Client: My target is TolA, a cell envelope integrity protein from Rhizobiaceae, possibly just one domain of it. Where does my nanobody sit?

Target: MWPLRGIVLVAASFAMAVTASAETKADRIVKILSATIPSCWAMPAPPEGQKADPFSVSFKLTPDGSVKSRPTAGKEPASDYERMTIESGVRAILRCAPYSALVTSGLPYEDWKDITIHFDPSQTDF

Starting nanobody: QVQLVESGGGLVQVGGSLRLSCVVSGSIPSKYIIGWYRQAPGKRREMVADIAHDDDTEYAGSVKGRFTISRDNAKKTSYLQMNNVKPEDTGVYYCRLNLAKYYWGQGTQVTVSS

Consultant: Against the target's helical residues P38 to C40, R91, R95 and C96, and neighboring loops, including W41 to E48. Numbering is sequential along each chain, not an antibody scheme. All structures and binding changes here are computed, not measured. Each trial is compared with the template, the best design so far.

Client: What about D to S at position 56 with A to Y at position 100?

Consultant: D56, in CDR2, forms salt bridges with target R91 and R95; A100, in CDR3, grazes target R5 and P38. The variant comes out behind in the prediction. S56 only hydrogen-bonds to R95, and Y100 rests on target L4. Losing the charge pairing probably matters.

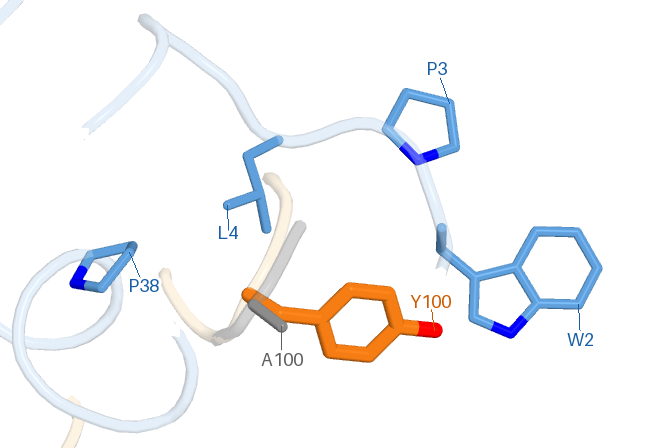
A to Y at position 100 near target L4 and P38, with the old side chain gray, the new orange and target residues blue. Here and below, any dashes link polar atoms that lie close in one sampled model; a bond that most other predictions lack is treated as absent in the text.

Client: And K to R at position 31 with I to A at position 33, both in CDR1?

Consultant: K31 hydrogen-bonds to target S39 and the backbone of C96 to P98. I33 pairs backbones with S39 and lies against target C40 to A42 and R95. These substitutions are predicted to destabilize the complex greatly, leaving no reliable placement. Arginine may not fit, or alanine may leave a cavity.

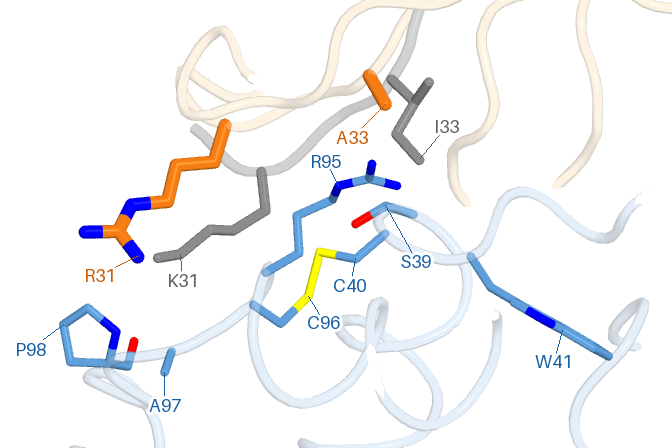
K to R at position 31 and I to A at position 33, overlaid on the template's pose near target S39 and C96.

Client: R to L at position 96 and Y to F at position 102?

Consultant: In CDR3, R96 brushes target A42 and D125, while Y102 leans on target T124. Predicted binding is far weaker, and the pose is uncertain. Removing a positive charge near D125 might contribute.

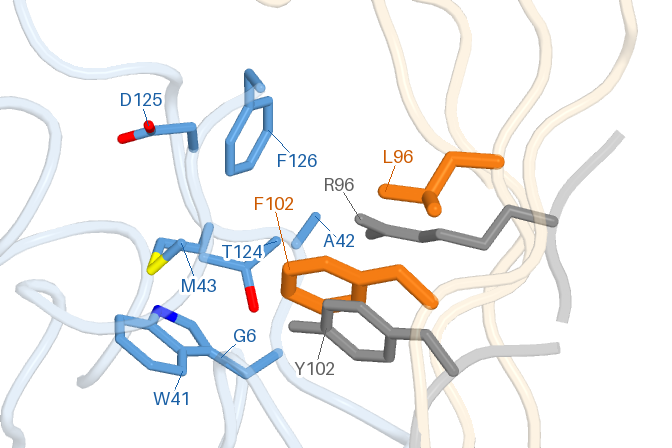
R to L at position 96 and Y to F at position 102, near target T124 and D125.

Client: Suppose Y to F at position 102 accompanies A to H at position 100.

Consultant: The old residues contact target T124 and, faintly, R5 and P38, respectively. This is expected to reduce affinity. F102 retains T124, H100 finds no stable partner, and binder Y37 gains target F126. Those contacts don't explain the decline.

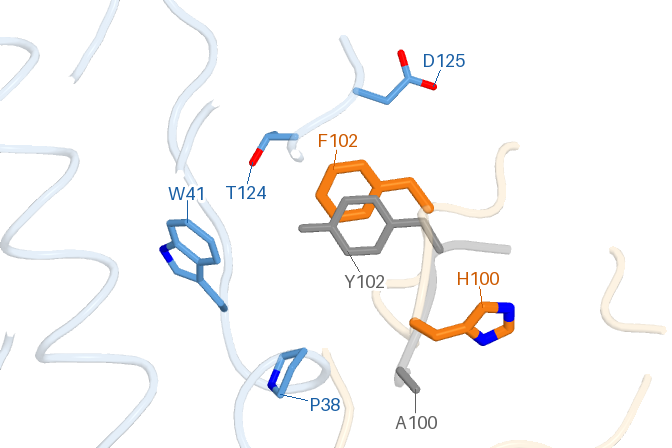
A to H at position 100 and Y to F at position 102, near target P38 and T124.

Client: I to F at position 33 with Y to T at position 102?

Consultant: I33 sits against target S39 to A42, and Y102 against T124. The pair comes out far behind in the prediction, with no dependable arrangement. A ring at 33 may crowd the backbone pairing.

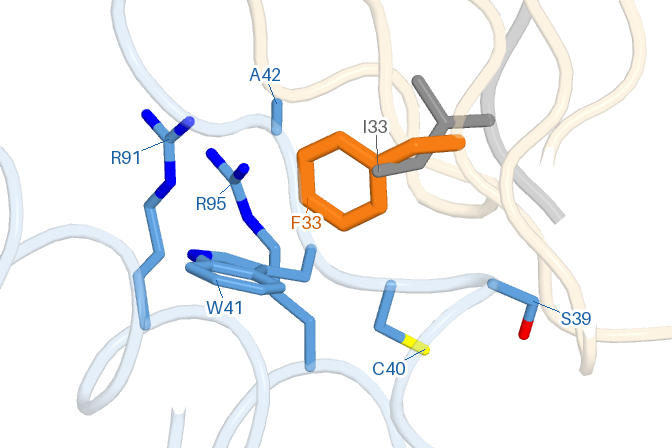
I to F at position 33, near target S39 to A42.

Client: How about A to V at position 52 and Y to R at position 102?

Consultant: A52, in CDR2, nestles against target R95; Y102 touches target T124. Expected affinity drops sharply, and docking is unresolved. Valine may be too bulky beside R95, though arginine could equally be responsible.

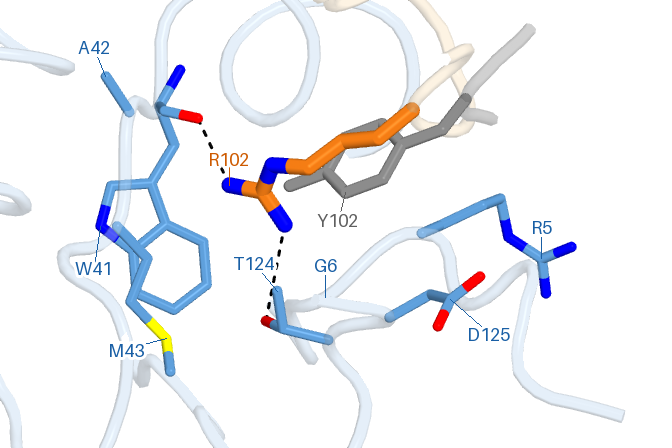
Y to R at position 102, near target R5, T124 and D125.

Client: Y to W at position 32 plus T to S at position 57?

Consultant: Y32, in CDR1, skims target S39, and the backbone of T57, in CDR2, hydrogen-bonds to target R91. The variant is predicted to bind much more weakly. Both contacts survive, and binder R44 adds a hydrogen bond to target P47, so the cause is unclear.

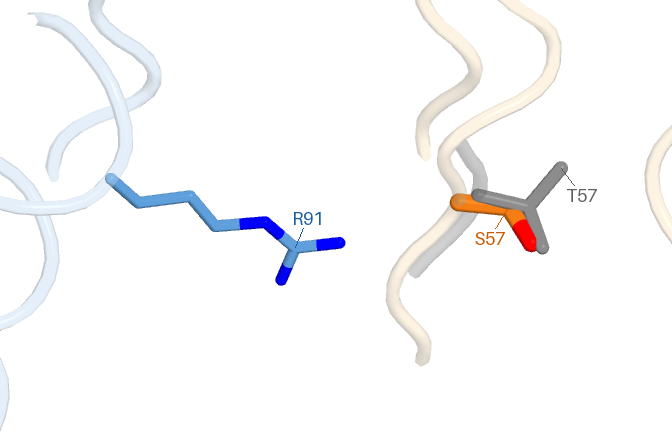
T to S at position 57, beside target R91.

Client: D to F at position 50 and N to L at position 98?

Consultant: D50, in CDR2, lightly touches target A42. N98, in CDR3, contacts target S39 and hydrogen-bonds to the W41 backbone. Together the substitutions are predicted to destabilize the complex severely, and no clear pose emerges. Hydrophobic replacements would forfeit polar interactions, a plausible cause.

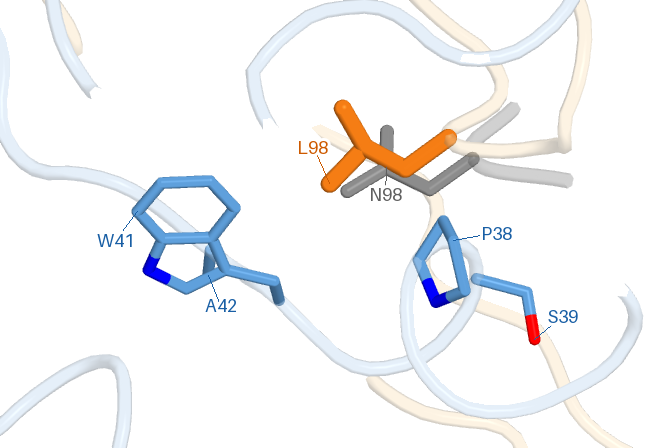
N to L at position 98, near target S39 and W41.

Client: What of D to N at position 56 with L to M at position 99?

Consultant: D56 pairs with target R91 and R95, while L99, in CDR3, grazes target P38 and S39. The prediction puts this far behind, without a trustworthy placement. Like serine, asparagine lacks the charge those arginines seem to favor.

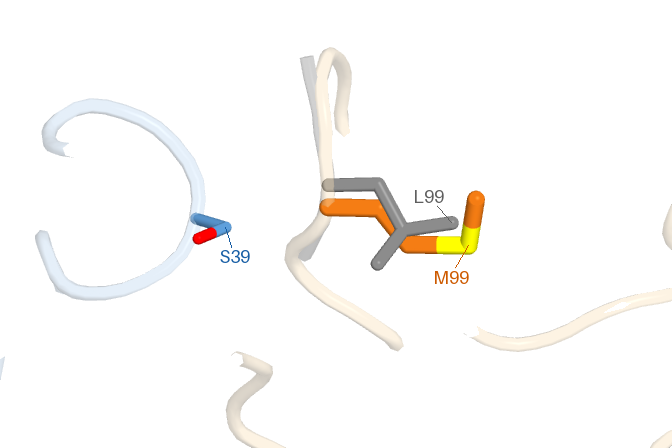
L to M at position 99, beside target S39.

Client: Y to S at position 32 and T to I at position 57?

Consultant: Y32 just reaches target S39; T57 has its backbone bond to target R91. Weaker binding is predicted. S32 still skims S39, but I57 only brushes R91. The lost bond may contribute, though keeping it does not rescue the S57 variant.

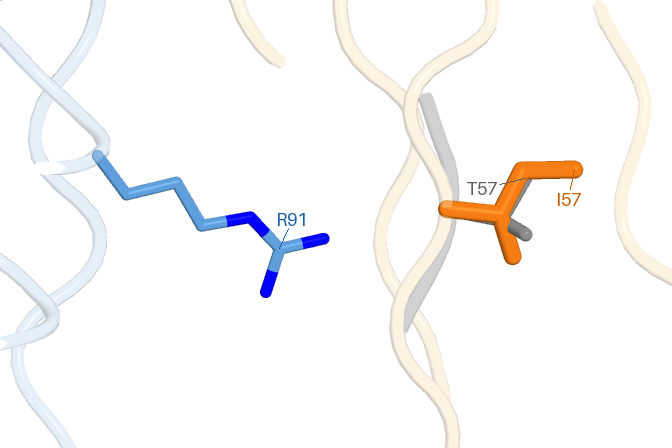
T to I at position 57, beside target R91.

Client: And Y to S at position 32 with L to F at position 99?

Consultant: Both old residues have marginal contact with target S39. The pair is expected to reduce affinity greatly, leaving the pose in doubt. S32 allows a pose in the previous trial, which casts suspicion on phenylalanine's bulk.

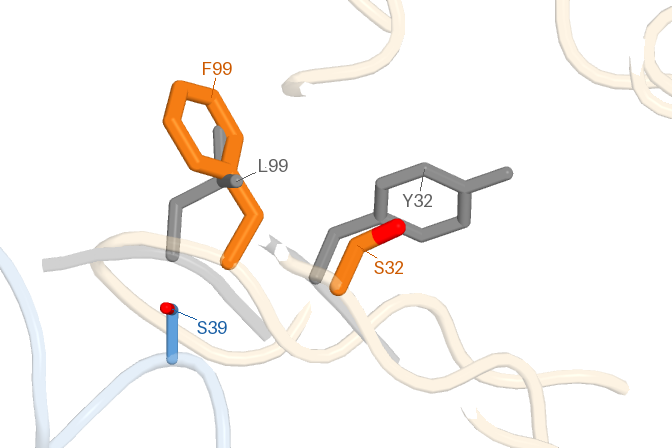
Y to S at position 32 and L to F at position 99, near target S39.

Client: N to Y at position 98 with Y to R at position 102?

Consultant: N98 engages target S39 and W41, and Y102 meets T124. This comes out far behind in the prediction, with no settled orientation. Tyrosine, like leucine, may be unable to replace asparagine's compact amide.

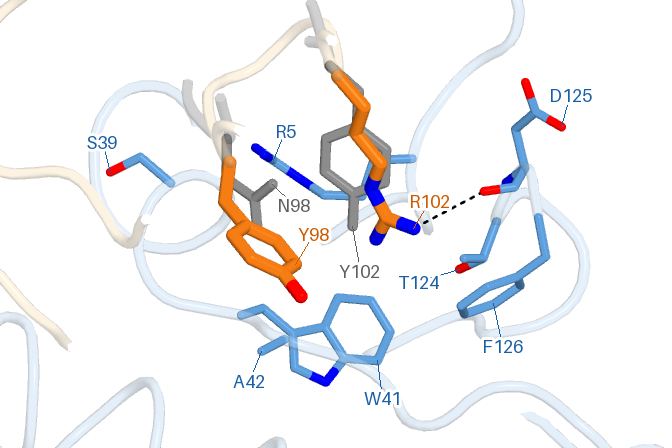
N to Y at position 98 and Y to R at position 102, near target W41 and T124.

Client: I to V at position 33 and K to S at position 101?

Consultant: I33 contacts target S39 to A42 and R95; K101, in CDR3, has no consistent partner. The variant is predicted to bind far more tightly and becomes the template. V33 gives up R95 but keeps the rest, and S101 grazes target R5. Framework Y37 gains target M43, A45 and F126, although some contacts elsewhere lapse, including the bond from binder T57 to target R91. Smaller side chains may let the nanobody seat better; neither substitution is isolated.

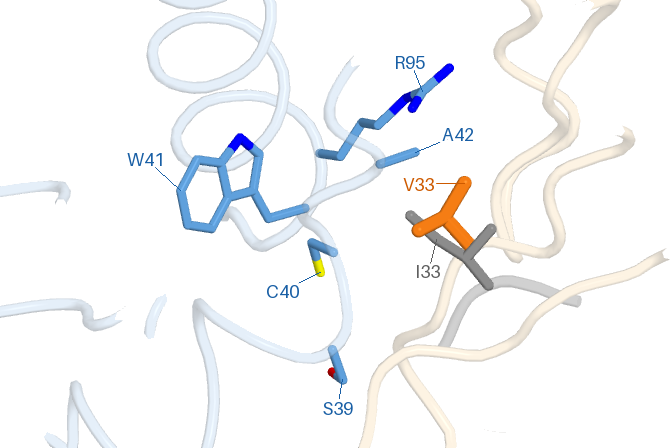
I to V at position 33, near target S39 to A42 and R95.

Client: E to Y at position 58 with Y to S at position 102?

Consultant: E58, in CDR2, forms a salt bridge with target R91. Y102 now hydrogen-bonds to the target backbone at R5, G6 and Q123 and lies against R5, T124 and D125. The substitutions are expected to enhance affinity, so both enter the template. Y58 rests on R91, S102 hydrogen-bonds to D125, and framework M47 gains target A42 and P44. An aromatic ring can suit arginine, perhaps offsetting the lost bridge.

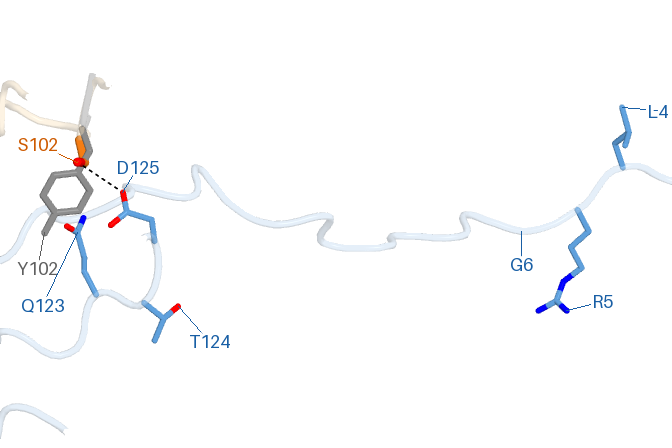
Y to S at position 102, near target R5, T124 and D125.

Client: V to F at position 33 and H to K at position 53?

Consultant: V33 fits against target S39 to A42, and H53, in CDR2, hydrogen-bonds to the backbone of target R95. Predicted binding is much weaker, with no convincing pose. Phenylalanine again looks oversized, and R95 might repel lysine.

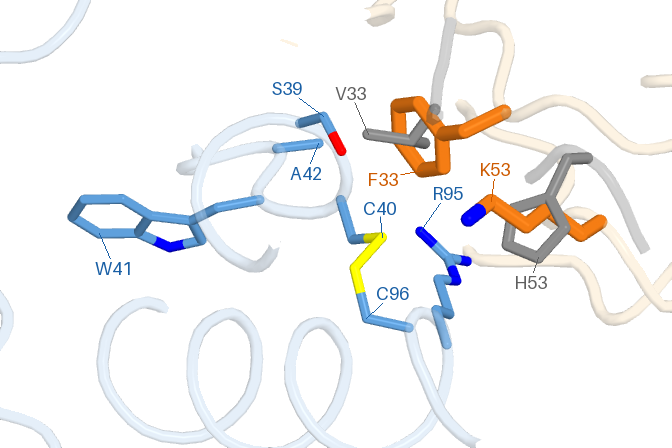
V to F at position 33 and H to K at position 53, near target S39 and R95.

Client: V to I at position 33 with S to Y at position 102?

Consultant: V33 holds target S39 to A42, and S102 bonds to target D125. Restoring the original residues is predicted to destabilize the complex markedly. I33 regains target R95 but loses A42 and the S39 backbone pairing, while Y102 shifts to target R5 and W41. Binder K31 also loses its S39 bond, suggesting that extra bulk displaces CDR1.

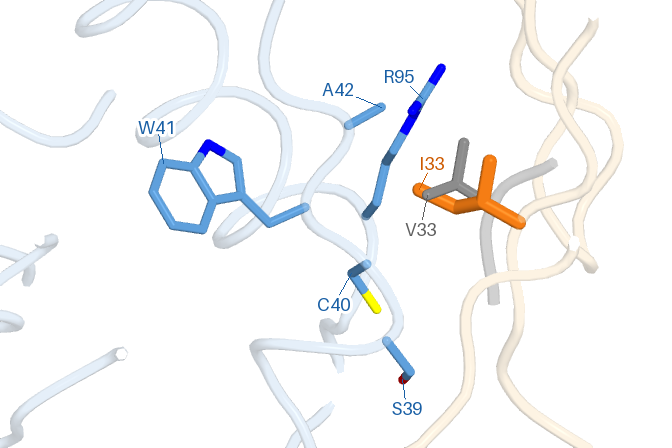
V to I at position 33, near target S39, W41 and R95.

Client: Which design is best overall, and what does this target want?

Consultant: The template carrying V33, Y58, S101 and S102 comes out far ahead of the start in the prediction, with a confidently modelled interface.

Final nanobody: QVQLVESGGGLVQVGGSLRLSCVVSGSIPSKYVIGWYRQAPGKRREMVADIAHDDDTYYAGSVKGRFTISRDNAKKTSYLQMNNVKPEDTGVYYCRLNLASSYWGQGTQVTVSS

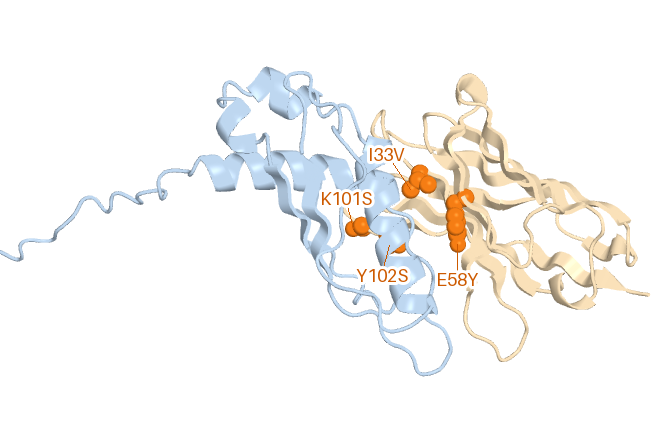
The final complex, with the target pale blue, the binder pale orange and changed side chains as orange spheres.

Consultant: Since substitutions come in pairs, individual preferences are inferences. The predictions favor a small, branched hydrophobe at binder position 33 against target S39 to A42, with binder K31 and N98 hydrogen-bonding to the nearby backbone. Target R95 suits the binder's acidic D50 and D56, small A52 and hydrogen-bonding H53, while target R91 accepts an aromatic at 58. Binder S102 and W104 offer hydrogen bonds to target D125, and binder Y37 and M47 supply nonpolar contact along the target's A42 to A45 loop, with Y37 also meeting F126. The predictions disfavor alanine or phenylalanine at 33, neutralizing 56, larger side chains at 98 or 100, and replacing L99.